The target was KdsC, a bacterial 3-deoxy-D-manno-octulosonate 8-phosphate phosphatase that helps make a sugar for lipopolysaccharide. The site combined a stretch near its N-terminus with loop and helix residues toward its C-terminus.

Target sequence: MTRSDDTISALTIPALDERARPIRLLALDVDGVLTDGRLRYASQPEDDGDKVFHVRDGLGLKLLMQAGIDIALITGRVSPAVDRRAQELGIAHVIQGRDDKRVVLGALMAELNLEPAEVCYCGDDLPDLGAILHAGLGVTVADAPDYIRQRADLVTKTPGGHGAVRELCEWLLNAKGLWQDIIAAHERP

The starting design was a 64-residue helical minibinder: SEVVELARQELLDIATQPGYAPYARRDDALELRRQALAQLSDPADREEVERRFREITERHGIPV

Modelled complex:
């Protein structure tokens, strides 16, 4: 029998928190998402490439990985600081030097055998837009340009580099029904 | 009808979800309305969906 006869009350546009439940990968841009988007150039070129990461984003990402959600960093720039931060956090998927974010995300999804509905992508600028639209849950940050914020699915309240990724991590864990148990675990000795 | 109540609840969830981006929220609300109406033949049920849709979108500032 057709779906309409047996599941007539079922609708196919779930609320955003329901879309979080099947998410198995969070893919992130770096600049403007994990950082505030500023670049630091030194007097000597070999001293370039400082990045300022927010510590709360780090714990948020670790909590996602502990919950079985993979993390990927996809950045158009090449920076030893990104490799160092990823290694510190245990992030296995780090793709640098690629502005073709949608193509990179697609290749990663194929490698991990993931459908768009299982992917959350967070970015803040035009190179991210194709990936934001392709992911089952496309996210941007509070200080992204207006034309990015209007086209995402979800906009964080917190700006990039100021805890926006931590906000997203908590939102995902809460939508999966995991956040209260994580809090309770940290209340105990 | 179950479709009418489900559509009302799902629309309210769309309308009240914090951080919902404006284009996505509008488009998802419109698609929900379309799907609900496609499942309904009773004119009274269809009118109720239209009325609830209008009320919720106006109250929550969803431009449709």
């Amino acid at each position: 029998m057709t779906r309409s006869d047996d599941t007539i009350s079922a609708l196919t546009i779930p609320a955003l928190d329901e879309r979080a439940r099947p998410i198995r990968l969070l893919a992130l841009d770096v600049d403007g998402v994990l950082t505030d988007g500023r670049l630091r150039y030194a007097s000597q070129p070999e001293d370039d490439g400082d990045k300022v990461f927010h510590v709360r984003d780090g714990l948020g990402l670790k909590l996602l990985m502990q919950a079985g959600i993979d993390i990927a960093l996809i950045t158009g720039r090449v920076s030893p600081a990104v490799d160092r931060r990823a290694q510190e956090l245990g992030i296995a998927h780090v793709i640098q030097g690629r502005d073709d974010k949608r193509v990179v995300l697609g290749a990663l999804m194929a490698e991990l055998n993931l459908e768009p509905a299982e992917v959350c992508y967070c970015g803040d600028d035009l190179p991210d837009l194709g990936a934001i639209l392709h992911a089952g849950l496309g996210v941007t940050v509070a200080d992204a340009p207006d034309y990015i914020r209007q086209r995402a699915d979800l906009v964080t309240k917190t700006p990039g580099g100021h805890g926006a990724v931590r906000e997203l991590c908590e939102w995902l864990l809460n939508a999966k029904g995991l956040w209260q148990d994580i809090i309770a675990a940290h209340e105990r000795p | 009808s179950e479709v009418v109540e489900l559509a009302r609840q799902e629309l309210l969830d769309i309308a009240t979800q914090p951080g919902y981006a404006p284009y996505a929220r509008r488009d998802d609300a419109l698609e929900l309305r379309r799907q609900a109406l496609a499942q309904l033949s009773d004119p009274a049920d269809r009118e109720e969906v239209e009325r609830r849709f209008r009320e919720i979108t106006e109250r929550h500032g969803i431009p449709v």

All structures and binding changes described here were computational predictions, not experimental observations. Each trial modified the parent sequence, meaning the best design up to that point.

Trial 1 changed binder Gln17 to Glu, in the loop after the first helix, and Tyr23 to Gly, early in the second helix. Gln17 had rested against target Leu16, while Tyr23 had hydrogen-bonded to target Gln150 and lain against it and Arg151. The substitutions reduced predicted affinity. No reliable binding pose emerged, so contacts could not explain the loss, and the starting design remained the parent sequence.

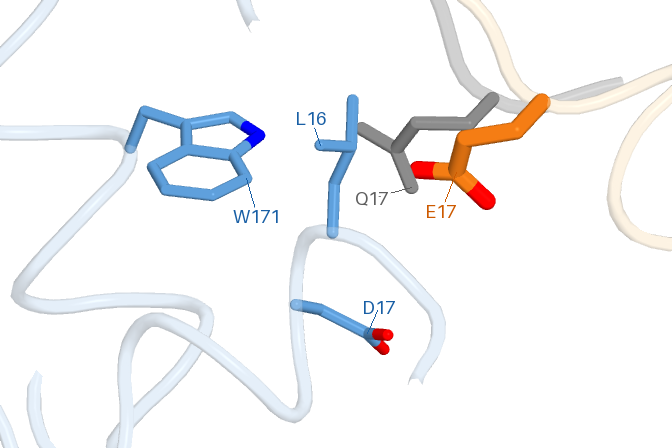
Gln17 to Glu beside target Leu16, Asp17 and Trp171, with the old side chain gray, the new one orange and target residues blue. Each close-up shows one of several predicted models, with close polar atoms joined by dashes; the discussion ignores those that don't recur across predictions.

Trial 2 changed Leu32 to Glu and Gln35 to Leu in the second helix. Both original residues had contacted target Leu11, and Gln35 had also hydrogen-bonded to target Thr12. The model said the pair greatly weakened the interface, and it could not place the binder confidently. A charge beside a hydrophobic leucine and the loss of a hydrogen-bonding amide were both plausible costs.

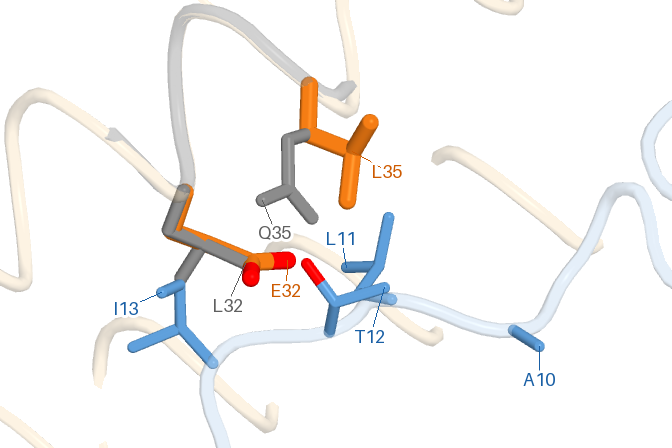
Leu32 to Glu and Gln35 to Leu, overlaid on the parent pose near target Leu11, Thr12 and Ile13.

Trial 3 combined Asp13 to Asn in the first helix, Ala21 to Gly in the loop, and Tyr23 to Gly. Asp13 had grazed target Ala15, Ala21 had contacted target Ala152 and Asp153, and Tyr23 had engaged target Gln150 and Arg151. This binder outperformed the parent sequence in predicted binding and replaced it. Both glycines retained backbone hydrogen bonds, Gly21 to Asp153 and Gly23 to Gln150, while Asn13 had no steady partner. Binder Ile14 now reached target Ile13, and Gln17 bonded to the backbone of target Leu16. Glycine's flexibility may have helped the backbone settle. Since Tyr23 to Gly had also appeared in the first trial, its accompanying substitutions evidently mattered.

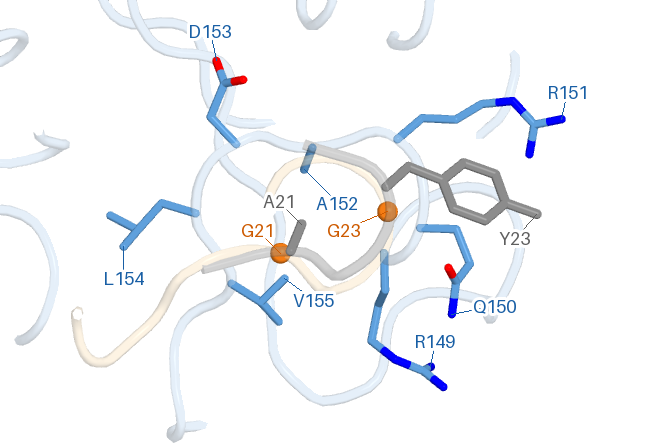
Ala21 to Gly and Tyr23 to Gly beside the target segment from Arg149 to Val155.

Trial 4 changed loop residue Gly19 to Ala, with Asp28 to Phe and Leu32 to Ala in the second helix. Gly19 had shared a backbone hydrogen bond with target Val155, Asp28 had touched target Ile13 and formed a salt bridge with target Arg19, and Leu32 had met target Leu11. The substitutions sharply reduced predicted affinity, leaving no dependable pose. Removing the salt bridge or trimming the leucine could have been responsible, so little could be concluded about Ala19.

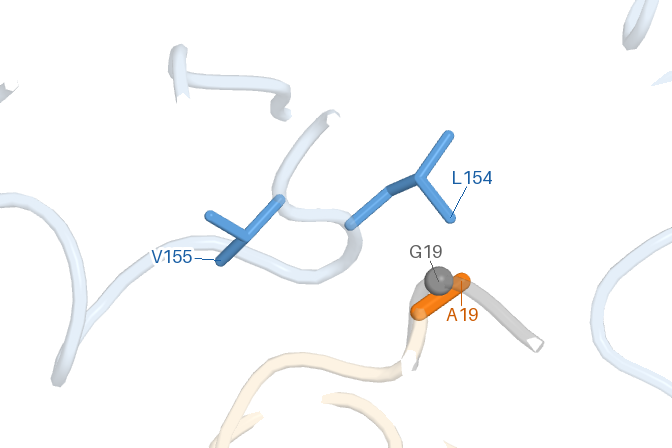
Gly19 to Ala near target Leu154 and Val155.

Trial 5 changed Gln17 to Pro, with Pro22 to Met and Gln39 to Leu in the second helix. Gln17 had bonded to target Leu16, Pro22 had brushed the region around target Gln150, and Gln39 that around target Ala10. According to the model, the interface became much weaker and the pose uncertain. Proline restricts backbone geometry, so adding one and removing another may have distorted the loop.

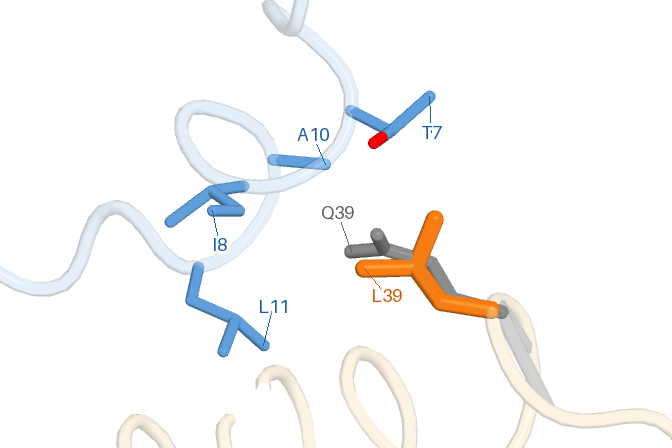
Gln39 to Leu, overlaid on the parent pose near target Thr7, Ile8, Ala10 and Leu11.

Trial 6 paired Glu2 to Ala, in the first helix, with Gln17 to Glu. The original residues had contacted target Ile8 and Leu16, respectively. This binder roughly matched the parent sequence in predicted binding and was not kept. Ala2 only skimmed target Asp5, Glu17 stayed against Leu16 without the hydrogen bond, and binder Ile14 left target Ile13. The lost contacts therefore seemed dispensable.

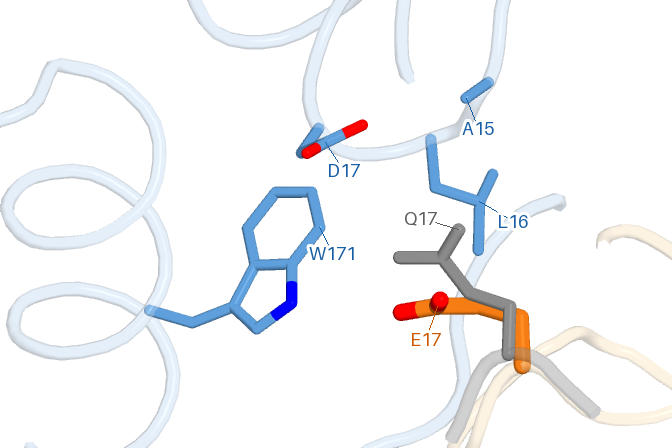
Gln17 to Glu near target Ala15, Leu16, Asp17 and Trp171.

Trial 7 changed Gln35 to Leu and its neighbor Ala36 to Leu. Gln35 had touched target Leu11 and bonded to the backbone of target Thr12, whereas Ala36 had scarcely reached Leu11. The substitutions greatly reduced predicted affinity, and no trustworthy pose remained. Both variants carrying Leu35 had now fared badly, suggesting that the amide's hydrogen bonding mattered, although neither tested it alone.

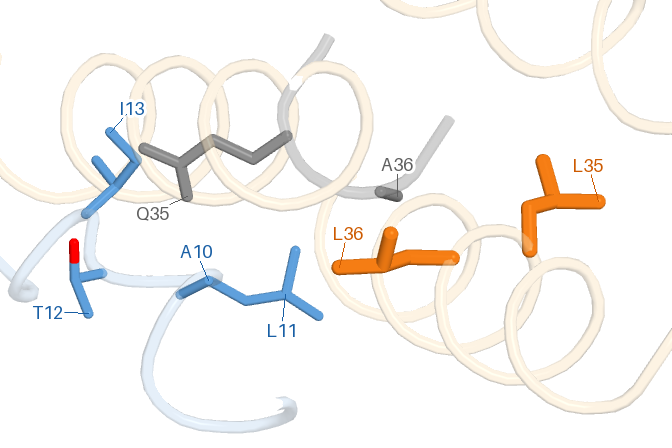
Gln35 to Leu and Ala36 to Leu, overlaid on the parent pose along target Ala10 through Ile13.

Trial 8 combined Glu10 to Met, in the first helix, with Gln17 to Glu. Glu10 had lightly touched target Ile13, and Gln17 had bonded to target Leu16. The model said the pair strengthened the interface, and both were carried forward. Met10 nestled against target Leu11 and Ile13, and Glu17 still touched Leu16, although binder Glu2 and Ile14 lost their packing. Because Glu17 had brought no gain in earlier combinations, the likelier contributor was methionine, whose flexible, nonpolar chain suited this hydrophobic patch.

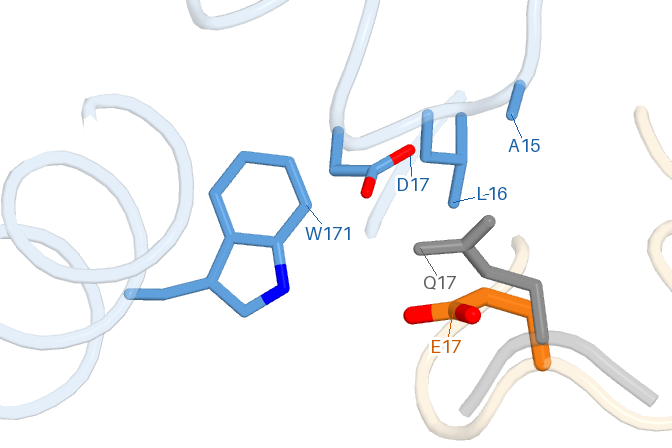
Gln17 to Glu with target Ala15, Leu16, Asp17 and Trp171.

Trial 9 changed Gly23 to Leu and Leu32 to Val. Gly23 had bonded to the backbone of target Gln150, and Leu32 had leaned on target Leu11. This binder underperformed the parent sequence in predicted binding. Leu23 kept the bond and added packing with target Gln150 and Arg151, while Val32 met target Ile13 instead of Leu11. Binder Gly21 switched its hydrogen bond from target Asp153 to Ala152, and binder Asp28 approached the similarly charged Asp153. The shifted fit probably outweighed the added packing.

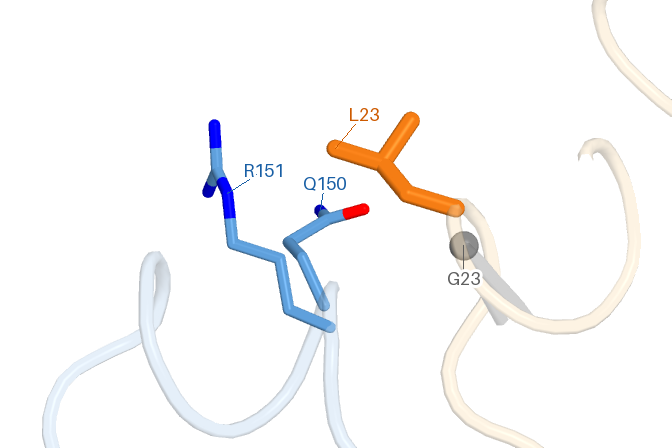
Gly23 to Leu beside target Gln150 and Arg151.

Trial 10 changed Met10 to Gln, with Ala24 to Ile and Asp28 to Tyr in the second helix. Met10 had covered target Leu11 and Ile13, Ala24 had grazed target Gln150, Ala152 and Asp153, and Asp28 had paired with target Arg19. The substitutions steeply reduced predicted affinity, and the binder could not be placed reliably. Lost hydrophobic contact, crowding and the missing salt bridge were all possible causes.

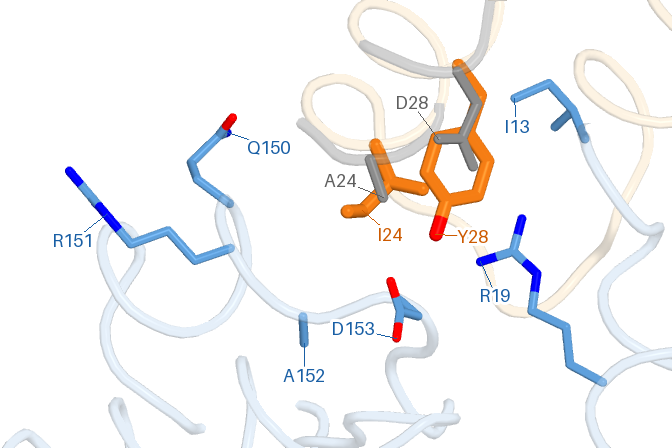
Asp28 to Tyr and Ala24 to Ile, overlaid on the parent pose near target Ile13, Arg19, Gln150 and Asp153.

Trial 11 changed Gly23 to Arg and Ala29 to Ser in the second helix. Gly23 had bonded to target Gln150, while Ala29 had no consistent contact. In the model, the pair weakened the interface severely. Arg23 sat near target Arg151, binder Met10 lost target Ile13, and binder Tyr20 lost its hydrogen bond to target Arg19. With Ser29 still unengaged, repulsion between Arg23 and Arg151 seemed the likeliest cause.

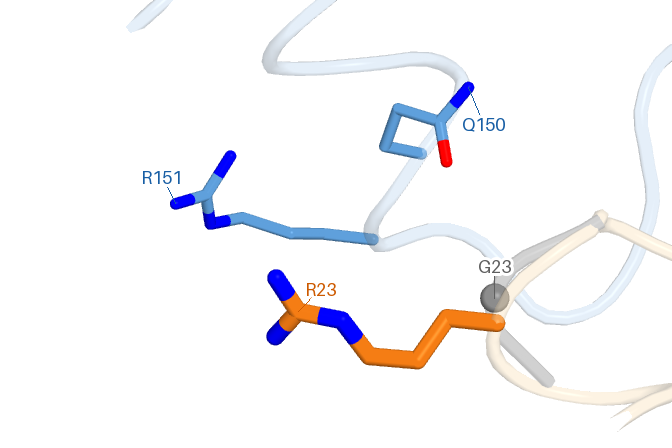
Gly23 to Arg beside target Gln150 and Arg151.

Trial 12 combined Leu6 to Gly in the first helix, Gly21 to Asp and Gln39 to Thr. Leu6 had contacted target Leu11, while Gly21 and Gln39 had bonded to the backbones of target Asp153 and Ala10, respectively. This binder fell far below the parent sequence in predicted binding, with no convincing pose. Glycine may have loosened the helix, Asp21 may have repelled Asp153, and threonine may have been too short to reach Ala10.

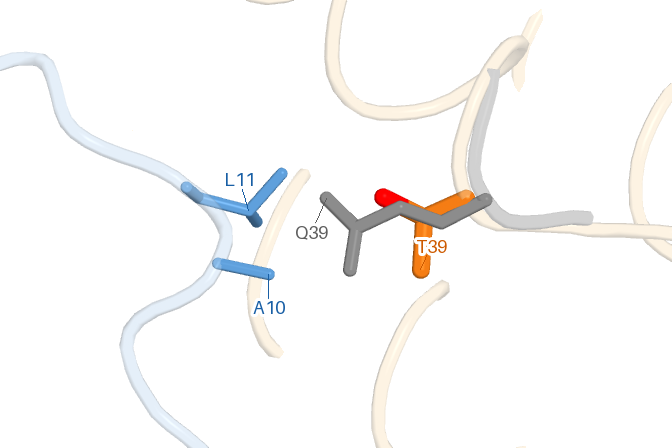
Gln39 to Thr, overlaid on the parent pose near target Ala10 and Leu11.

Trial 13 changed Asn13 to Arg, with Glu17 to Gly and Pro18 to Leu in the loop. Asn13 had brushed target Ala15, Glu17 had rested on target Leu16, and Pro18 had skimmed target Leu154 and Lys157. The substitutions greatly reduced predicted affinity. The pose was too uncertain to explain why, though a floppier loop was one possibility.

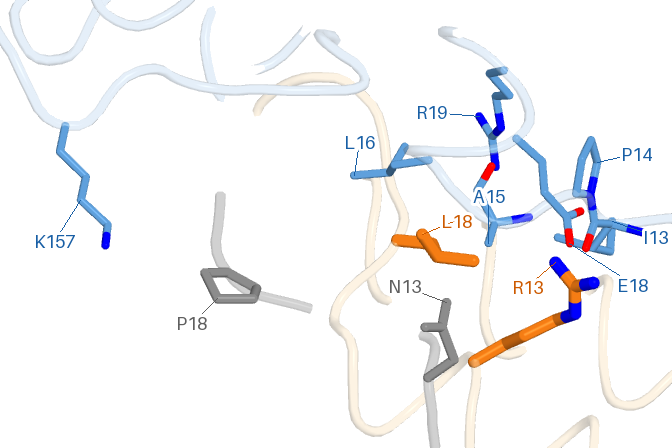
Pro18 to Leu and Asn13 to Arg, overlaid on the parent pose near target Ala15, Leu16 and Lys157.

Trial 14 paired Gly19 to Tyr with His60 to Glu in the third helix. Gly19 had bonded to target Val155, and His60 had no stable contact. The model said the pair left the interface far weaker. Tyr19 retained the bond and lay along target Val155, Thr156 and Lys157, while Glu60 stayed unengaged. Binder Glu2 regained target Ile8, but Gly23 lost its backbone bond to target Gln150 and Gln39 its packing with target Ala10. Accommodating the rigid ring may have displaced the binder.

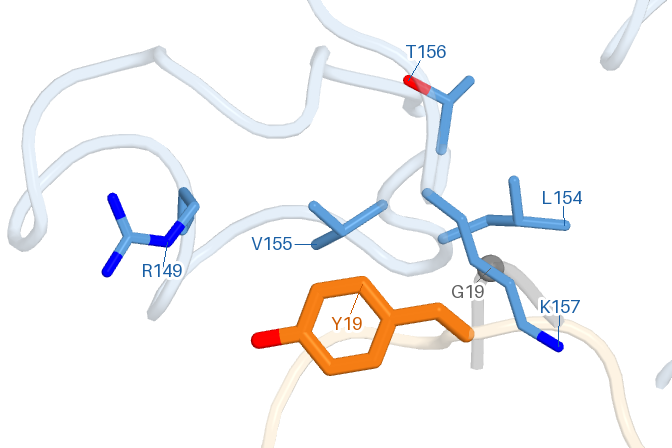
Gly19 to Tyr near target Val155, Thr156 and Lys157.

Trial 15 paired Gly19 to Arg with Arg52 to Leu in the third helix. Gly19 had offered only its backbone bond to target Val155, and Arg52 had no lasting contact. This binder outperformed the parent sequence in predicted binding, and both substitutions were kept. Binder Arg19 preserved the bond, contacted target Leu154, Lys157 and Trp171, and formed a salt bridge with target Glu167. Leu52 made no steady contact, so arginine's reach and charge probably explained the gain, despite the nearby positive Lys157.

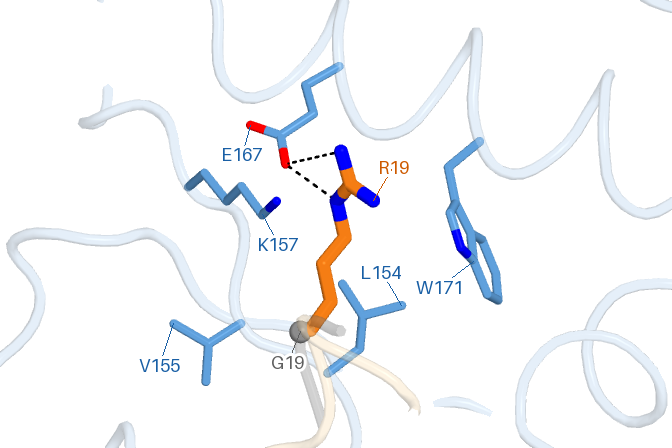
Gly19 to Arg among target Leu154, Val155, Lys157, Glu167 and Trp171.

That design was the best overall, with a confidently modelled interface and far better predicted binding than the start. It carried Glu10 to Met, Asp13 to Asn, Gln17 to Glu, Gly19 to Arg, Ala21 to Gly, Tyr23 to Gly and Arg52 to Leu.

Final sequence: SEVVELARQMLLNIATEPRYGPGARRDDALELRRQALAQLSDPADREEVERLFREITERHGIPV

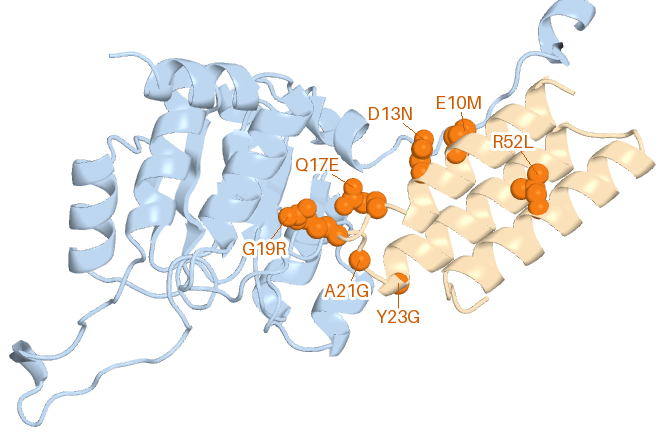
The final complex, with the target pale blue, the binder pale orange and side chains that differ from the start as orange spheres.

Although no substitution was tested alone, the predictions favored a binder that held both parts of the site. Against target Leu11 and Ile13, they favored hydrophobic side chains at binder positions 6, 10 and 32. Around that patch, the preferred designs kept binder Gln35 bonded to target Thr12, and binder Tyr20 and Asp28 engaged with target Arg19. Along target Gln150 to Val155, they favored backbone hydrogen bonds from binder positions 19, 21 and 23, with glycine at the latter two and a long, positive side chain at 19 reaching target Glu167. They disfavored combinations that put tyrosine at 19, aspartate at 21, or leucine or arginine at 23, as well as those that moved the prolines or replaced Asp28, Leu32 or Gln35.